Designing a minibinder for a bacterial ArsR family transcriptional regulator

Target, an ArsR family transcriptional regulator: MNIEGLKTEIQQVSLILKSLSNPKRLTALCAMCEGEKSVGELEGIVGISQSALSQHLAKMREDNLVKTRRDAQTIYYSVSHPHVLDMIEYLSELCARNANSKAASPEA

Starting binder: MIFLFNNENVKLMLILFEILAGYLKMGDFDNPEEFKKFVKEEMEEHNVTKEEKKEFIEEAKKVFKILGLEEKSDKFIEILKEFIEE

Backbone model:
């Protein structure tokens, strides 16, 4: 293990957290966790212009959070980093748990 | 999964993610006062309550474990504890 690789990994995690803190990027990443999605499918799910979505996807691809696969004239996006998958699963579990327990539970 | 976007608990965790991203981006904390100023500004901007600050501490431990960064957890938690009494 070299120090340059470790610093790069920590900075990668910072970029992942930054993207997850963006509601539009989080929406797109969540959709892609269910399986690869075309740009058209993501546009419908995220609910923003194709130009704005393309800018988000380009940045996330540059940051190595998503990858592409071409099938004829269609480009499919999918999550490429295991930490992104793990964090989205964490958010899903947290959301389901806290929605039910906050309604019934006293403060912790 | 799409319901996550409108959940208040998810919105709260997005604030934690912003703070964690800043912590990791700043790297070497020879001067932790700069990070503490950043945290104060983020918590005030979003009106983070005392109870929500306690939740941040509990959830941050889980996030560091998921991301394989447990060795950075203790200092982050120590800093957040300073904000609980405010």
């Amino acid at each position: 293990m070299n120090i340059e690789g470790l610093k790069t990994e920590i900075q990668q995690v910072s970029l992942i957290l930054k993207s997850l803190s963006n509601p539009k990027r989080l929406t797109a990443l969540c959709a892609m966790c269910e399986g690869e999605k075309s740009v058209g499918e993501l546009e419908g799910i995220v609910g923003i212009s194709q130009s704005a979505l393309s800018q988000h996807l380009a940045k996330m691809r540059e940051d190595n959070l998503v990858k592409t696969r071409r099938d004829a004239q269609t480009i499919y996006y999918s999550v490429s980093h295991p930490h992104v998958l793990d964090m989205i699963e964490y958010l899903s579990e947290l959301c389901a748990r806290n929605a039910n327990s906050k309604a019934a539970s006293p403060e912790a | 999964m799409i319901f996550l976007f409108n959940n208040e608990n998810v919105k709260l965790m997005l604030i934690l993610f912003e703070i964690l991203a800043g912590y990791l981006k700043m790297g070497d904390f020879d001067n932790p006062e700069e990070f503490k100023k950043f945290v104060k500004e983020e918590m005030e901007e979003h009106n983070v309550t005392k109870e929500e600050k306690k939740e941040f501490i509990e959830e941050a431990k889980k996030v560091f474990k998921i991301l394989g960064l447990e060795e950075k957890s203790d200092k982050f938690i120590e800093i957040l504890k300073e904000f609980i009494e405010e």

All structures and effects on binding described here are computed by a model, and none is measured.

1. Q: What does L24F+I66F do to the starting design? A: The mutant is predicted to bind far worse. Binder Leu24, in helix 1, originally rests against target Ile10, Val13 and Ser14, and binder Ile66, in helix 3, against target Asp86, Met87 and Tyr90. One or both rings may be too bulky, but the mutant cannot be placed reliably enough to tell. The starting binder remains the working design.

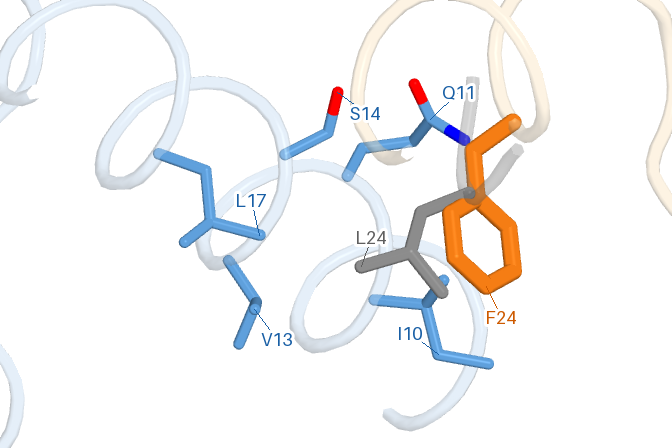
L24F laid onto the earlier pose near target Ile10, Val13 and Ser14, with the old side chain gray, the new one orange and target residues blue. The close-ups each come from a single predicted structure, whose polar contacts are dashed; a bond that most other predictions lack is treated as absent in the text.

2. Q: How does M1I+E59R fare? A: Computed binding goes down. Binder residue 1 keeps its contact with target Glu34 but loses Cys30. In helix 3, binder Glu59 has a hydrogen bond to target Tyr90 and a salt bridge to Arg97, which arginine trades for packing against Leu94. A positive charge near target Arg97 may be unfavorable, though the two substitutions cannot be separated. Neither is kept.

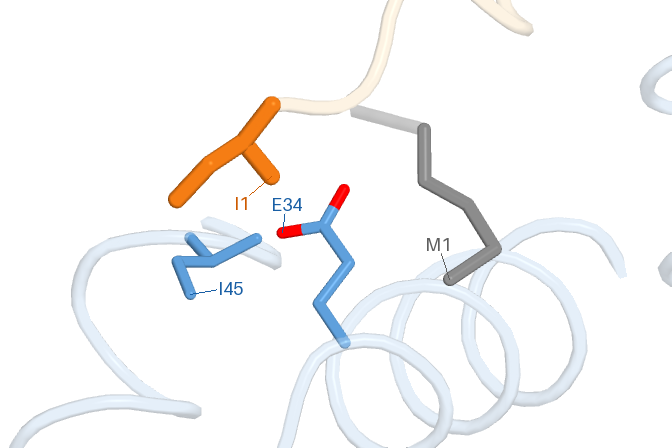
M1I near target Glu34 and Ile45, with the old binder laid onto the new pose.

3. Q: What follows from F17W+E59H? A: Predicted affinity is lower, so the pair is dropped. Binder Phe17, in helix 1, occupies a largely hydrophobic patch. The larger tryptophan reaches target Leu26 but leaves Tyr90 and Leu91, which suggests a poorer fit. Binder His59 keeps the hydrogen bond to target Tyr90 but lacks the salt bridge, so either substitution could contribute.

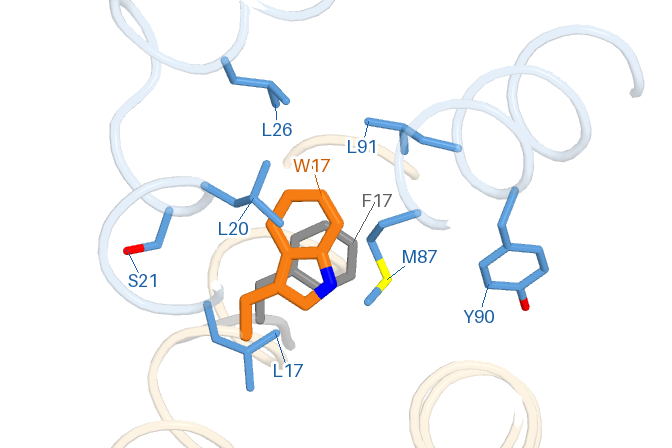
F17W among target Leu17, Leu20, Leu26, Met87, Tyr90 and Leu91.

4. Q: What is the effect of M1S+L67F? A: The pair is predicted to be helpful. In helix 3, binder Phe67 retains leucine's packing with target Val13, Leu17, His83 and Met87 and adds Ile16, although a backbone hydrogen bond to His83 is lost. Binder Ser1 only grazes target Cys30. Fuller coverage of a hydrophobic patch by the ring is a plausible cause, but it is not tested alone. This mutant becomes the working design.

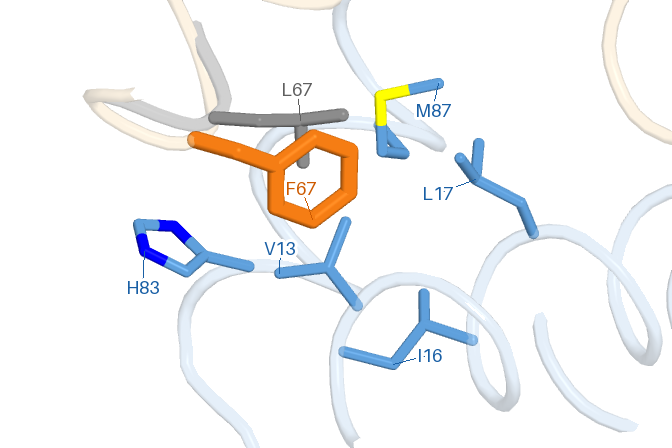
L67F beside target Val13, Ile16, Leu17, His83 and Met87.

5. Q: What happens with F5E+K25D? A: Computed binding goes up. In the binder's opening loop, Glu5 replaces phenylalanine's packing against target Leu26 and Thr27 with a Pro23 contact and a hydrogen bond to Thr27. In helix 1, binder Lys25 hardly reaches the target, whereas Asp25 forms a hydrogen bond to target Ser14 and a salt bridge to Lys18. Both acids appear to suit their polar neighbors, and both enter the working design.

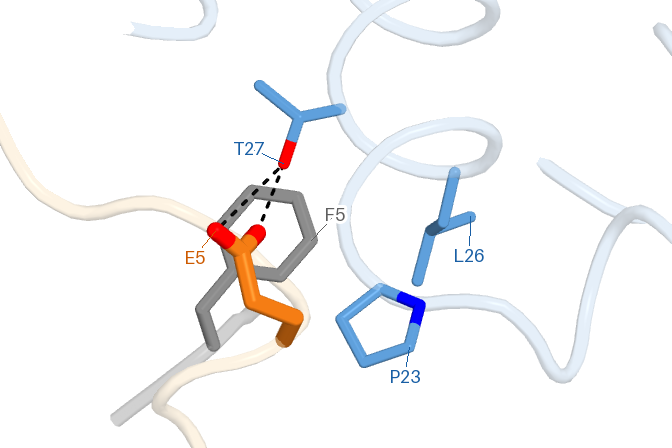
F5E beside target Pro23, Leu26 and Thr27.

6. Q: How does F17Y+E18A compare with the working design? A: Its predicted affinity is far lower, and it is discarded. Binder Tyr17 brings a hydroxyl into mostly nonpolar surroundings and loses contact with target Tyr90. Next to it, binder Ala18 cannot make glutamate's hydrogen bond to target Ser21. The cost may come from burying a polar group, removing that bond, or both.

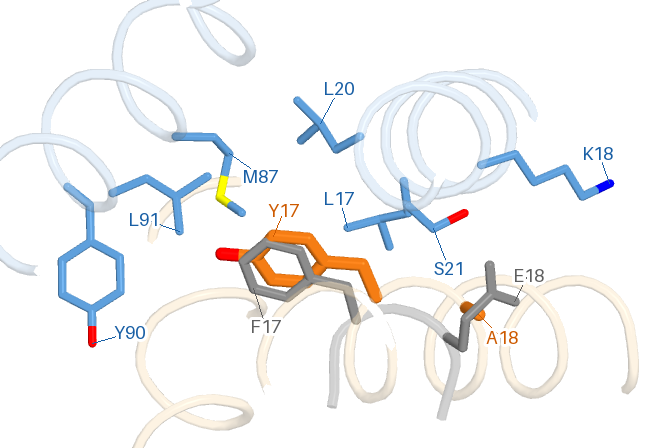
F17Y+E18A with target Leu17, Lys18, Ser21, Met87 and Tyr90.

7. Q: What does N9I+D28L change? A: Computed binding stays about level. Binder Ile9, in helix 1, adds a contact with target Asn98, and binder Leu28 reaches from a loop to target Ile10. Meanwhile, the salt bridge from binder Glu59 to target Arg97 disappears. These changes may be minor or may cancel out. The working design stays as it is.

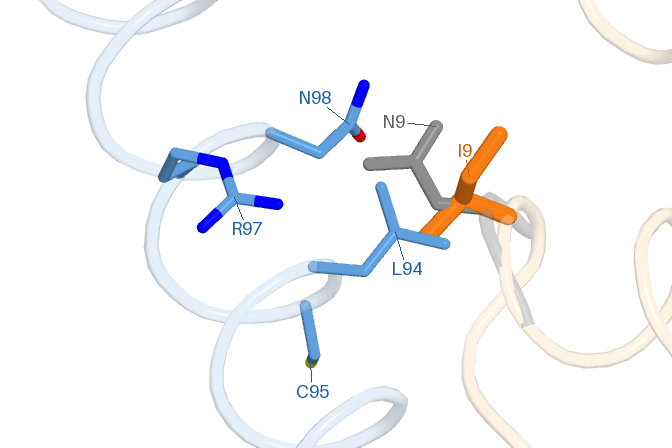
N9I near target Leu94, Cys95, Arg97 and Asn98.

8. Q: What about F3Y+D25E? A: The pair is predicted to be harmless, with no clear gain, and is not adopted. In the opening loop, binder Tyr3 still lies against target Thr27 and Ile45 and adds a hydrogen bond to the Ile45 backbone. Binder Glu25 keeps the salt bridge to target Lys18 but loses the bond to Ser14, so one hydrogen bond may offset the other.

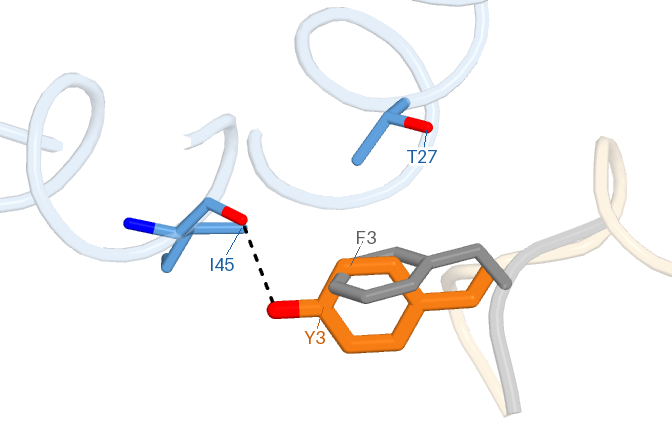
F3Y beside target Thr27 and Ile45.

9. Q: What comes of K54L+K62R? A: Predicted affinity is essentially unchanged. Both positions are in binder helix 3, where residue 54 has no lasting target contact in either form. Binder Arg62, like lysine, lies against target Tyr90 and holds a positive charge near Arg97, so the interface chemistry is much the same. Neither substitution is carried forward.

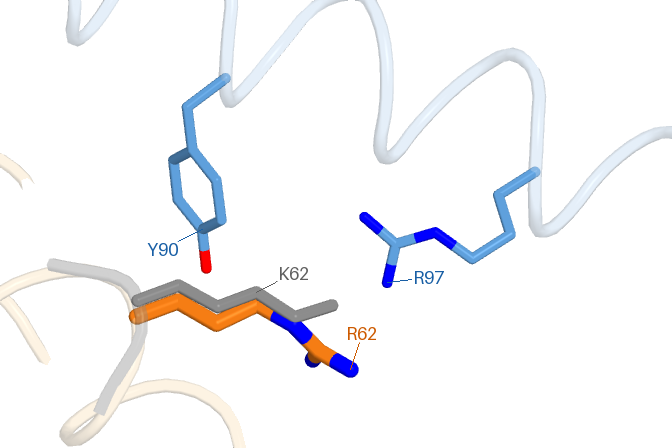
K62R beside target Tyr90 and Arg97.

10. Q: How does the design respond to I15T+F17Y? A: It is predicted to bind worse, and the mutant is set aside. Binder residue 15, in helix 1, makes no persistent target contact before or after. Binder Tyr17 again loses target Tyr90, and binder Glu18 loses its hydrogen bond to target Ser21. Together with mutant 6, this casts suspicion on tyrosine, though threonine could also weaken the helix.

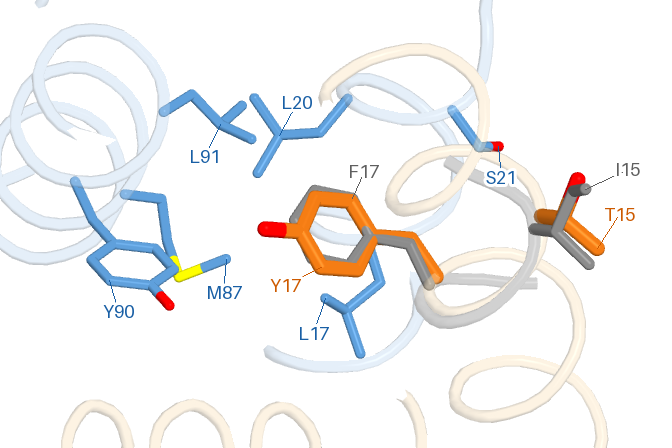
I15T+F17Y with target Leu17, Leu20, Ser21, Met87 and Tyr90.

11. Q: What results from L4F+N9I? A: The mutant is predicted to bind about equally well. Binder Phe4 adds target Leu26 to its contacts, and binder Ile9 adds target Cys95 and Asn98. However, binder Phe3 and Glu5 lose packing, so the larger ring may merely redistribute the opening loop's contacts. The working design is retained.

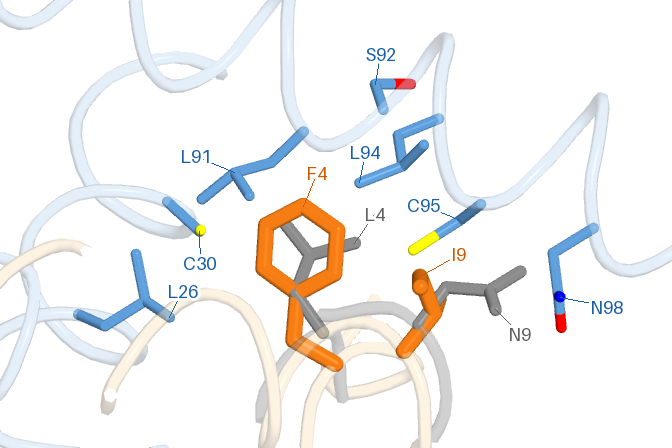
L4F+N9I with target Leu26, Cys30, Leu91, Leu94, Cys95 and Asn98.

12. Q: What does E59Q+V63A do? A: Computed binding goes down sharply. Neutral Gln59 in the binder touches target Tyr90 and Leu94 but makes neither of glutamate's polar interactions. One turn along helix 3, binder Ala63 keeps target Met87 but no longer reaches Tyr90. A looser hold around that tyrosine may explain the drop, and the pair is rejected.

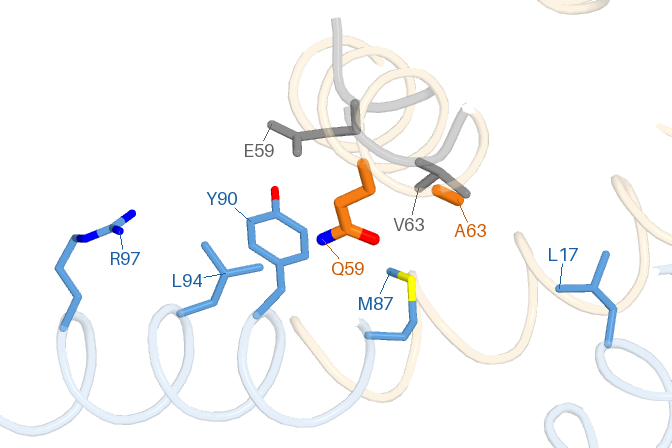
E59Q+V63A near target Met87, Tyr90, Leu94 and Arg97.

13. Q: How does F3R+E59A turn out? A: The pair is predicted to be harmful and is left behind. Binder Arg3 loses phenylalanine's packing with target Thr27 and Ile45. Binder Ala59 only brushes target Tyr90, with no hydrogen bond or salt bridge. Mutant 11 loses the same loop contacts at no net cost, which hints that position 59 matters more here.

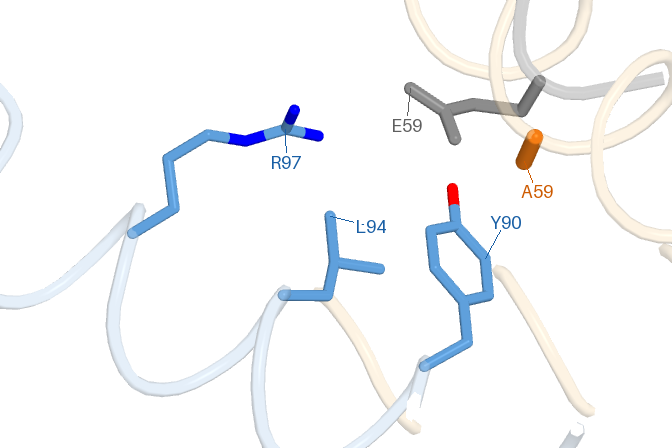
E59A near target Tyr90, Leu94 and Arg97.

14. Q: What is the outcome of L24W+F67Q? A: Predicted affinity is much lower, and neither substitution is kept. The model finds no dependable arrangement for this complex, so only the old contacts offer clues. Tryptophan may crowd the site of binder Leu24 beside target Val13, while polar glutamine seems ill suited to the hydrophobic patch that binder Phe67 covers.

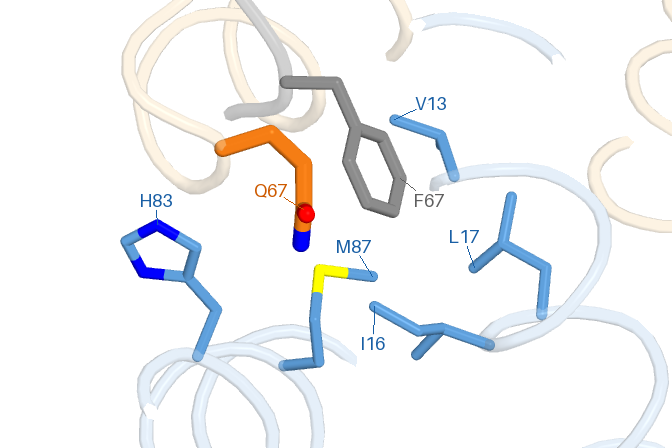
F67Q with target Val13, Ile16, Leu17, His83 and Met87.

15. Q: Where does V10L+L24A lead? A: The mutant is predicted to bind much worse and is dropped. Binder Ala24 loses target Ile10, Val13 and Ser14 and touches Gln11 instead. Earlier in helix 1, binder residue 10 moves from target Leu91 to Leu94 and Cys95, and the binder as a whole shifts. Losing the leucine at 24 may remove an anchor, though added bulk at 10 could also displace the helix.

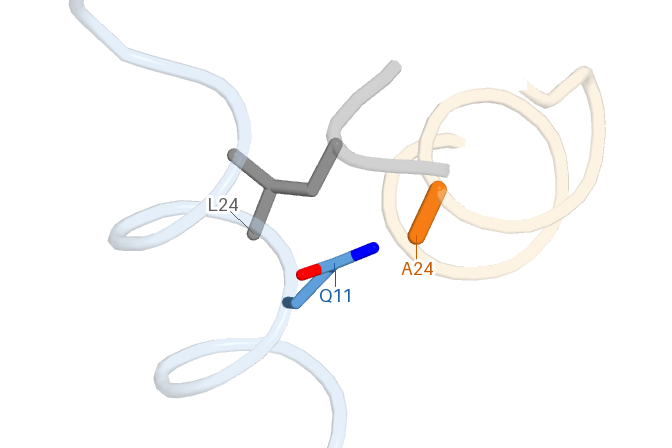
L24A near target Gln11, with the old binder laid onto the new pose.

16. Q: What effect does L14N+A21S have? A: The pair is predicted to be very harmful. In helix 1, binder Asn14 keeps target Ser21 but loses leucine's hydrophobic contact with Leu26. Binder Ser21 touches target Ser14 and Lys18 but lacks alanine's backbone hydrogen bond to Ser14. This face of the helix may tolerate added polarity poorly at one or both sites. The working design stands.

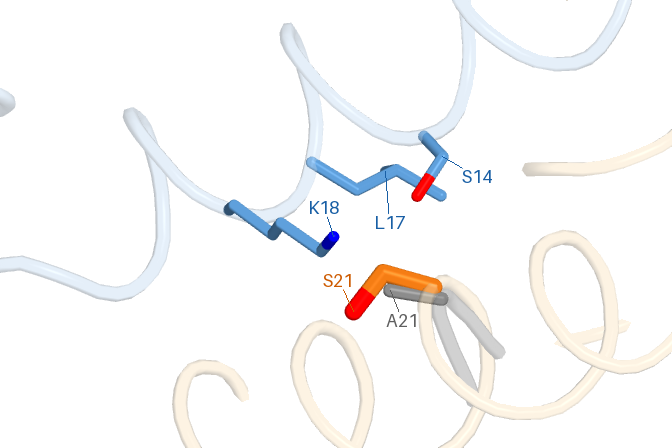
A21S beside target Ser14, Leu17 and Lys18.

The best design overall is mutant 5, which carries M1S+F5E+K25D+L67F. It is predicted to bind far better than the start, with a confidently modelled interface.

Final binder: SIFLENNENVKLMLILFEILAGYLDMGDFDNPEEFKKFVKEEMEEHNVTKEEKKEFIEEAKKVFKIFGLEEKSDKFIEILKEFIEE

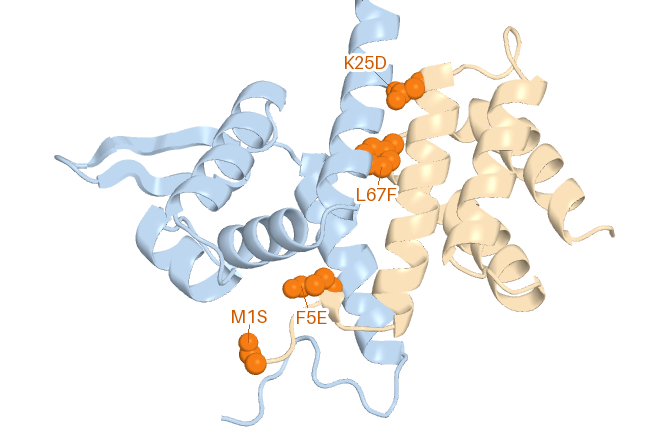
The final complex, with the target pale blue, the binder pale orange and side chains that differ from the start as orange spheres.

The predictions favor a hydrophobic core supplied by binder helices 1 and 3, although substitutions always come in pairs, so each position's role is inferred. Binder Phe17 covers target Leu17, Leu20, Met87, Tyr90 and Leu91, and binder Phe67 covers the neighboring patch around target Val13 and Ile16. Aliphatic binder residues Leu14, Leu24, Val63 and Ile66 extend this surface, along with a small Ala21.

Around the core, the predictions favor acidic binder side chains with polar partners: Glu5 with target Thr27, Glu18 with target Ser21, Asp25 with target Ser14 and Lys18, and Glu59 with target Tyr90 and Arg97. Extra contacts from binder positions 3, 4, 9 and 28 bring no clear predicted gain. In the binder, the predictions argue against tyrosine or tryptophan at 17, an aromatic ring or alanine at 24, polar residues at 14, 21 or 67, alanine at 18 or 63, and giving up the glutamate at 59.